# Substitutions in a minibinder against armadillo repeat-containing protein 7

The target is armadillo repeat-containing protein 7 from flowering plants (Mesangiospermae), possibly a single domain of it. The site lies toward its N-terminus, on a largely helical surface that mixes nonpolar and polar side chains. All structures here are computed, and the effects on binding are estimates that no experiment has tested.

Target sequence: MRLYFTAESKERVVAHLANFAYDPYNFSFLRQLNVLELFLDCITEPNEKLVEFSAGGICNCCVDPANAVIIAECGGIPLITQCLSSPVRNTVNYALGALYYLCNNSNKEEILKPEVVEVIKRYAAAGAVSVSFSNLAQAFMEKHLPGQT

Starting binder sequence: MRKREDDDDDDEEDEDDEEEYEEIIERLAELIKELIELLKKEDIDDEEIEEIDKALDELEKLHEILREMRQKRR

Folding the sequences together gives this model.
Amino acid sequence: MRLYFTAESKERVVAHLANFAYDPYNFSFLRQLNVLELFLDCITEPNEKLVEFSAGGICNCCVDPANAVIIAECGGIPLITQCLSSPVRNTVNYALGALYYLCNNSNKEEILKPEVVEVIKRYAAAGAVSVSFSNLAQAFMEKHLPGQT
Amino acid sequence: MRKREDDDDDDEEDEDDEEEYEEIIERLAELIKELIELLKKEDIDDEEIEEIDKALDELEKLHEILREMRQKRR
């Protein structure tokens, strides 16, 4: 019983913190409190809800270049890339969005291994399921994988 | 977006709103730091679970106030 309450409490906390990341006015505040590092710690947990909520928080934060630098410097790229193998669709979607903003010329070869490229291509073709994520995957391919569409 | 204030005293109201905004941010920071420290524990007791529940309730209320204050600044 205690382990169940502990897991639910962690899920609620991370979900609330991820919701703060929808508002860019909160980014500096979240950085000062090391919330980005918390999300990266949670993304490795066996609890799939905790991973989903933290991936959502990371994805929301990655639109800000200062946050993206911190996430990359904290070793977040391999952790986020592993989320592409998740059975939870939202987790894969959040990981794809995060990688779109994190990917640049200096880390492209690390991120865009063949198995990752196949996931991106699959989501780009899936517009009937999620138009917004298909559009992001297509933009990802146009920006980072020219000639592979 | 529309502006709600029409009076010459807007500066004083803006200053009072800014002070309230800073107080909300400070309280949110305290709550989040407490929650992060509690999350690092592998085992938490019933008192700590209650602390988390209370902190999350306050966090939700302050976040809503913060959203409303930001909408008013238009």

The 74-residue binder has two helices joined by a loop. Helix 1 lies against target V13, L17, F29 and L33, while helix 2 runs past target R12, H16 and F20. Every substitution is in the binder and is made on the baseline, the best design up to that point.

## The helical face and its margins

The first design changes I to V at position 36, D to E at 53 and D to Q at 57. Binder I36 grazes target L33, V35 and L38, D53 forms a salt bridge with target R12, and D57 only skims that arginine. Predicted binding is weaker, and the starting sequence remains the baseline. V36 packs against target L38 and E53 keeps the bridge, but Q57 makes no steady contact and binder K33 leaves target L33. Removing a negative charge near the arginine may contribute.

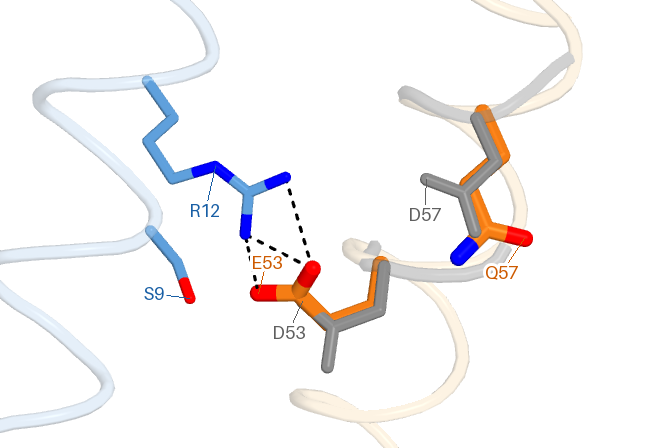
D to E at 53 and D to Q at 57 near target S9 and R12, with old side chains gray, new ones orange and target residues blue. Each close-up shows one of several predicted models, with close polar atoms joined by dashes; only those that persist from model to model count as bonds in the text.

Next comes L to M at position 59, where leucine rests on target H16 and F20. The prediction is essentially unchanged, so leucine stays. Methionine contacts only the phenylalanine, which suggests some latitude in this side chain's shape.

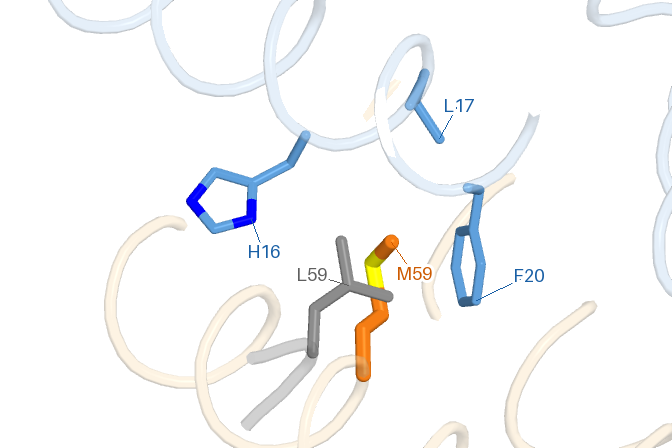
L to M at 59, with target H16, L17 and F20.

The substitution D to V at position 45 replaces a loop residue that brushes target R2. It comes out level and is not kept. Valine makes equally little contact, so the charge apparently matters little in this setting.

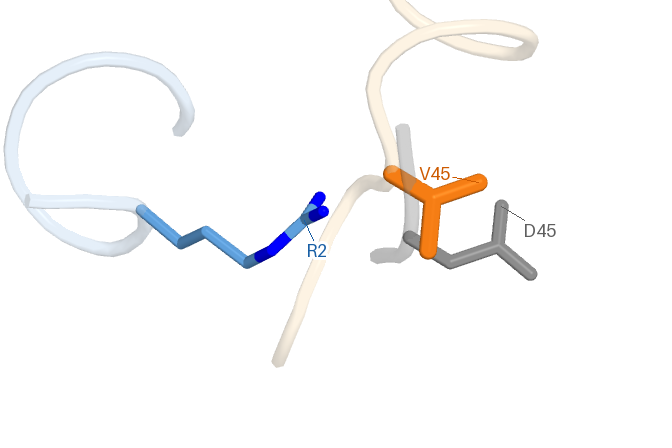
D to V at 45, beside target R2.

At position 56, L to M replaces a leucine lying against target R12, V13 and H16. This is predicted to strengthen binding and becomes the baseline. Methionine touches the same three residues, and binder H63 gains a hydrogen bond to target H16. The flexible, unbranched side chain may fit between them more easily and let its neighbors settle.

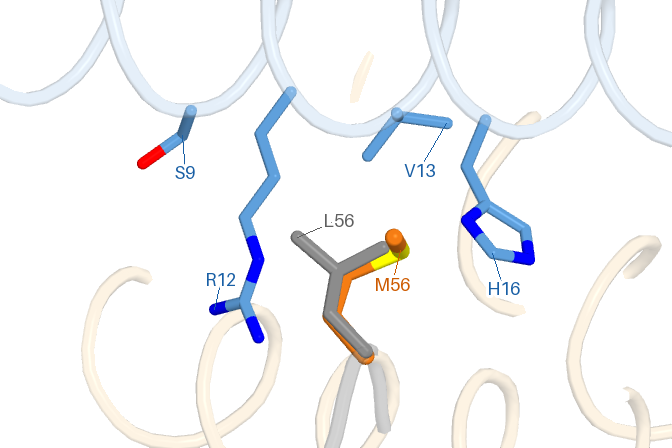
L to M at 56, with target S9, R12, V13 and H16.

The following design combines A to S at position 29, L to A at 39 and D to Y at 45. The original residues respectively contact target L33, contact target K10 and V13, and graze target R2. It comes out far behind in the prediction and is dropped. S29 and Y45 touch what their predecessors did, but A39 scarcely reaches target K10. Binder D57 and E60 also lose the salt bridges to target R12 that they make in the baseline. Lost nonpolar bulk at 39 is a plausible cause, though it is not isolated.

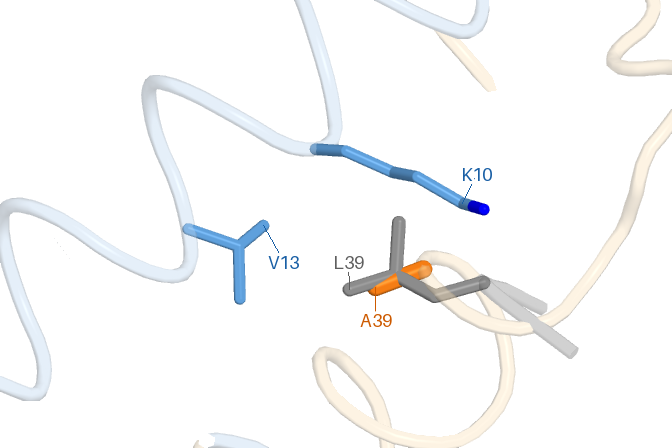
L to A at 39, with target K10 and V13.

A to L at position 29 enlarges the small side chain facing target L33. Predicted binding is weaker, and alanine is retained. Leucine additionally reaches target F29, but binder I32 loses that ring and binder L59 loses target F20. The extra bulk probably displaces neighboring contacts.

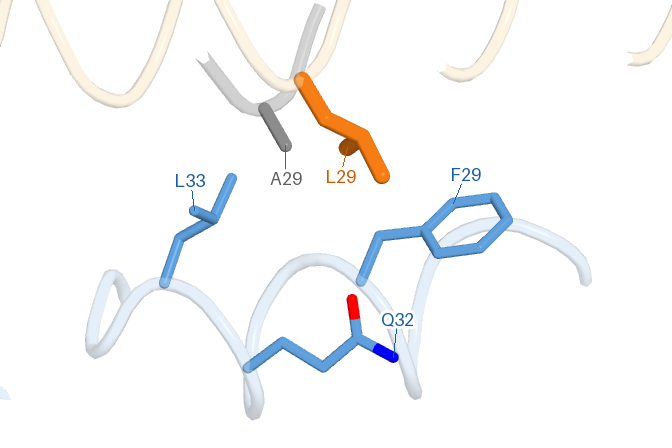
A to L at 29, with target F29, Q32 and L33.

Another design carries I to V at position 32, I to W at 52 and E to K at 60. Binder I32 sits against target L17, F29 and L33, I52 touches target S9, and E60 pairs with target R12 while resting on target H16. Predicted binding is much weaker, so the baseline stands. V32 loses target F29, while W52 spreads across target F5, S9 and V13 and hydrogen-bonds to the serine. K60 brings a positive charge close to target R12, whose bridge to binder D57 disappears. Lost packing, crowding and repulsion could each contribute.

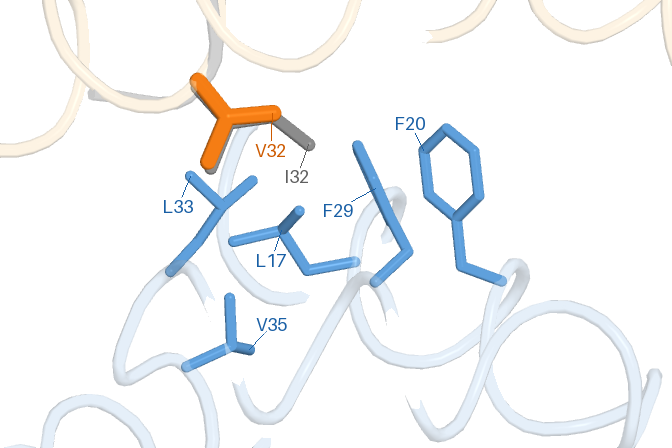
I to V at 32, with target L17, F20, F29, L33 and V35.

K to R at position 33, E to L at 60 and L to E at 66 are then made together. The lysine contacts target L33, the glutamate engages target R12 and H16, and the leucine grazes target N26. The combination is predicted to weaken binding greatly and is discarded. R33 preserves its contact and E66 brushes target Y25. L60 still meets the histidine but cannot form a salt bridge, and binder R70 loses its hydrogen bond to target N26. These polar losses offer a likely explanation.

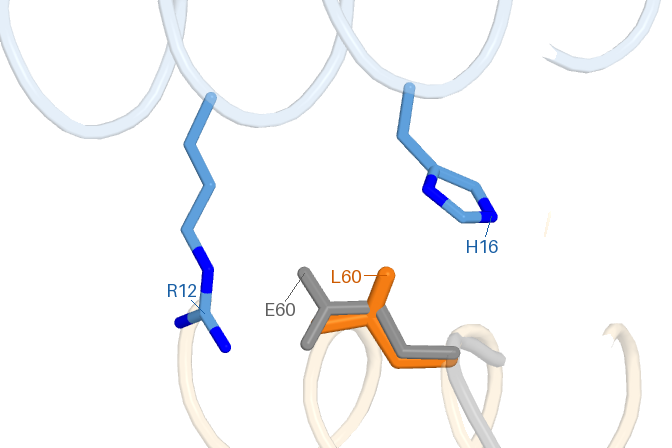
E to L at 60, with target R12 and H16.

With L to F at position 39, a ring replaces the leucine on target K10 and V13. Predicted binding is about the same, and leucine stays. Phenylalanine extends to target V14, L38 and C42, while binder I36 loses its packing on target L38. There appears to be room here, but filling it may merely trade one contact for another.

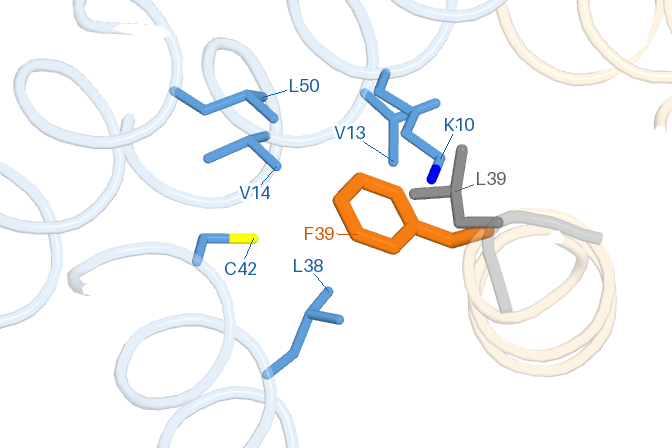
L to F at 39, with target K10, V13, V14, L38, C42 and L50.

## The connecting loop and its neighbors

One design introduces E to L at position 5, D to L at 43 and I to L at 44. Binder E5 has no steady contact, D43 skims target R2, and I44 skims target R2 and T6. It comes out ahead in the prediction, and all three substitutions enter the baseline. L5 remains unengaged, but L43 packs against target L3 and F5. L44 rests on target T6 and forms a backbone-to-backbone hydrogen bond with target Y4, while binder K41 and E42 gain backbone hydrogen bonds to target T6. The loop appears to pair with the target's N-terminal segment much as a short strand would, although no single substitution can be credited.

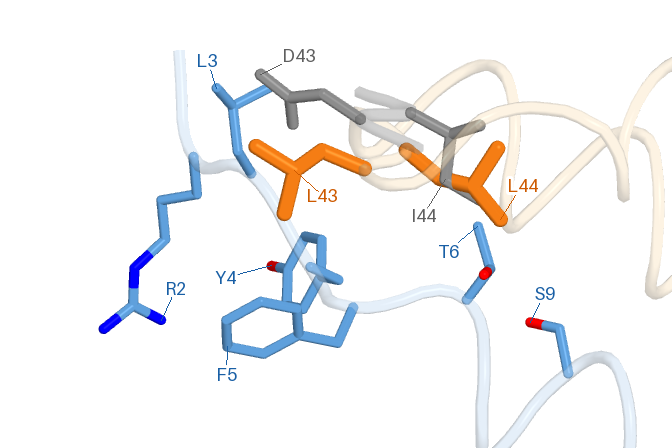
D to L at 43 and I to L at 44, with target R2, L3, Y4, F5, T6 and S9.

I to L at position 49 alters a residue now lying against target Y4. The prediction barely moves, and isoleucine is kept. Leucine meets the same ring, so either branching pattern seems to serve.

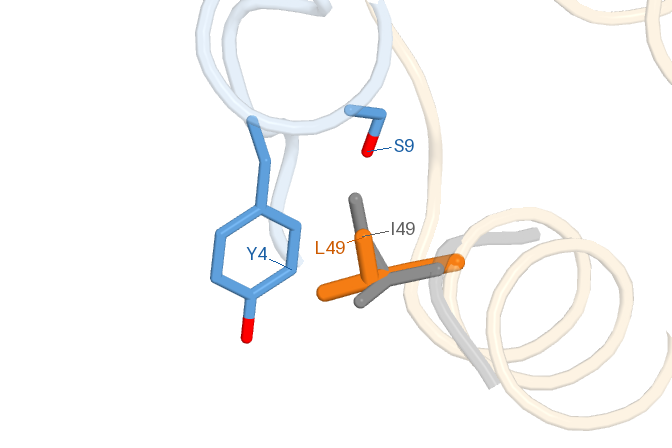
I to L at 49, with target Y4 and S9.

The next design joins I to N at position 32, D to S at 45 and I to L at 49. These side chains contact, respectively, the target's L17, F29 and L33 patch, its M1 and its Y4. It falls far behind in the prediction and is set aside. The model cannot place this binder with confidence, so its contacts cannot be read. Since leucine at 49 is tolerated alone, suspicion falls mainly on burying a polar amide at 32, though a role for serine is not excluded.

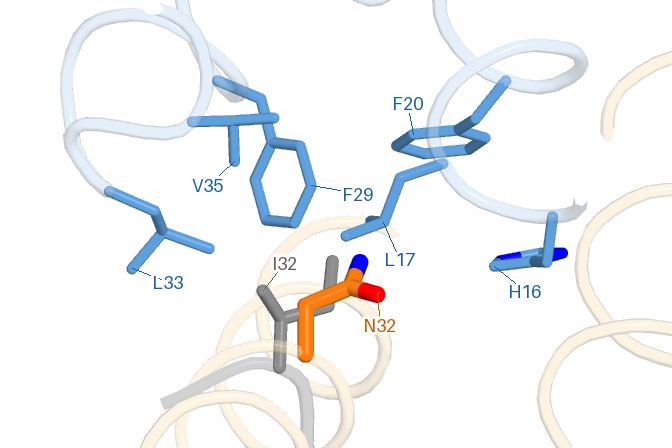
I to N at 32, with target H16, L17, F20, F29, L33 and V35.

E to D at position 42, D to T at 45 and E to D at 60 follow. Binder E42 bonds through its backbone to target T6, D45 touches target M1, and E60 contacts target R12 and H16. Predicted binding is weaker, and none is carried forward. Both loop positions keep their partners. D60 hydrogen-bonds to target H16 but no longer bridges to target R12, and binder D57 loses its bridge too. Aspartate may be too short at 60, despite having the same charge.

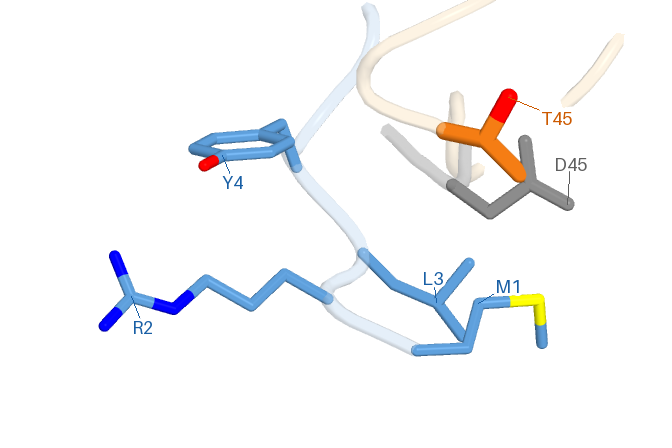
D to T at 45, with target M1, R2, L3 and Y4.

## Helix 2 and the adjoining loop

H to F at position 63 replaces a histidine that hydrogen-bonds to target H16 and packs against target N19 and F20. Predicted binding is much weaker, so histidine remains. Phenylalanine keeps only the contact with target F20, and binder L59 loses target H16. A ring without hydrogen-bonding nitrogens probably suits this partly polar spot poorly, even though binder E60 picks up a bond to target H16.

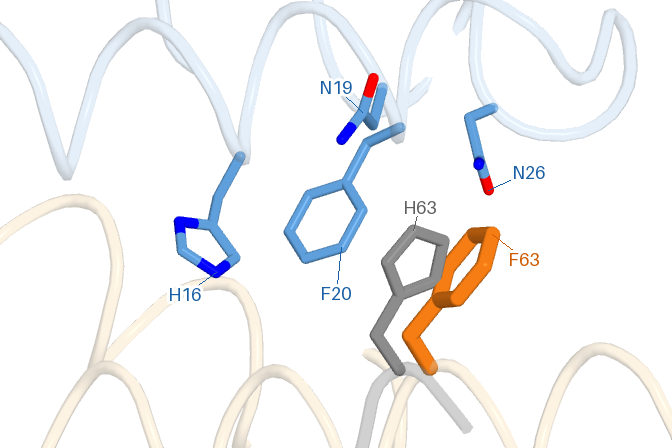
H to F at 63, with target H16, N19, F20 and N26.

I to W at position 52 is now made alone, replacing the residue on target S9. It is predicted to weaken binding sharply and is not adopted. Tryptophan reaches target F5, S9 and V13, but binder D46 loses target Y4, D53 loses its bridge to target R12, and L59 loses target H16. The large ring likely wedges helix 2 out of place, which could also help explain the earlier design containing it.

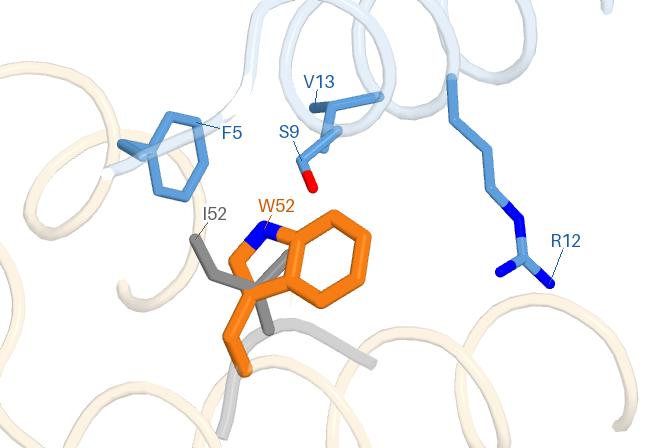
I to W at 52, with target F5, S9, R12 and V13.

A further design combines E to D at position 42, I to L at 49 and L to M at 66. The old residues respectively bond to the backbone of target T6, rest on target Y4 and graze target N26. It comes out behind in the prediction, leaving the baseline in place. The binder shifts: D42 bridges to target K10 but lies near the like-charged target E45, L49 moves onto target F5, S9 and V13, and M66 brushes target Y25. Binder L28, A29 and I32 lose target F20, L33 and L17, respectively. That lost packing probably costs binding, but the contacts do not reveal what triggers the shift.

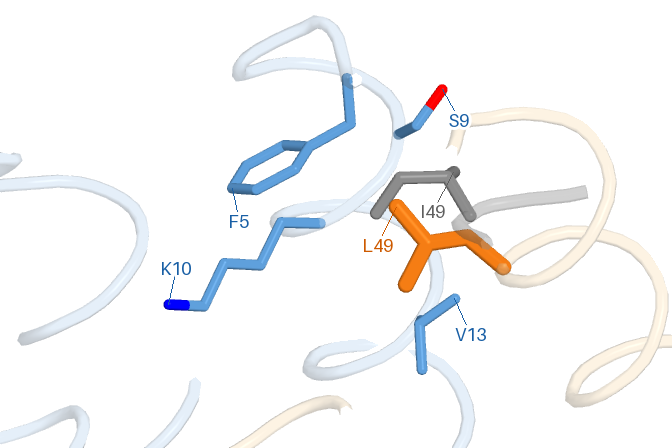
I to L at 49, with the old binder laid onto the new pose and target F5, S9, K10 and V13 shown.

## The complete interface

The best design carries L to M at position 56 together with the leucines at 5, 43 and 44. Its predicted binding is far stronger than that of the starting binder, and its interface is modeled with confidence.

Final binder sequence: MRKRLDDDDDDEEDEDDEEEYEEIIERLAELIKELIELLKKELLDDEEIEEIDKAMDELEKLHEILREMRQKRR

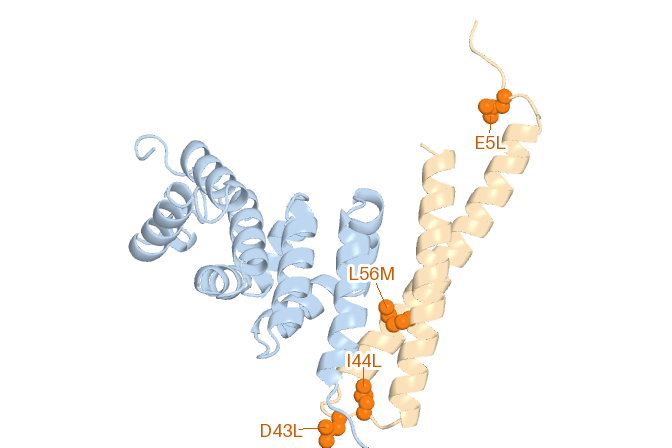
The final complex, with the target pale blue, the binder pale orange and side chains that differ from the start as orange spheres.

On helix 1, the predictions favor nonpolar side chains at binder positions 25, 28, 32, 35 and 39, covering the target's face from V13 to L33. A small residue suits position 29, isoleucine suits 32, and either leucine or phenylalanine serves at 39. In the loop, they favor the design with leucines at 43 and 44, which pack on target L3, F5 and T6 alongside backbone hydrogen bonds to target Y4 and T6.

On helix 2, they favor medium-sized nonpolar residues at 49, 52 and 59, methionine at 56, and histidine at 63 beside target H16. Acidic residues at 53, 57 and 60 surround target R12, with glutamate apparently preferred at 60, and binder R70 pairs with target D23.

The predictions argue against added bulk at 29 or 52 and against phenylalanine at 63. Less directly, because the evidence comes from combined substitutions, they also disfavor a smaller or polar residue at 32, alanine at 39, and removing or reversing the negative charge around target R12.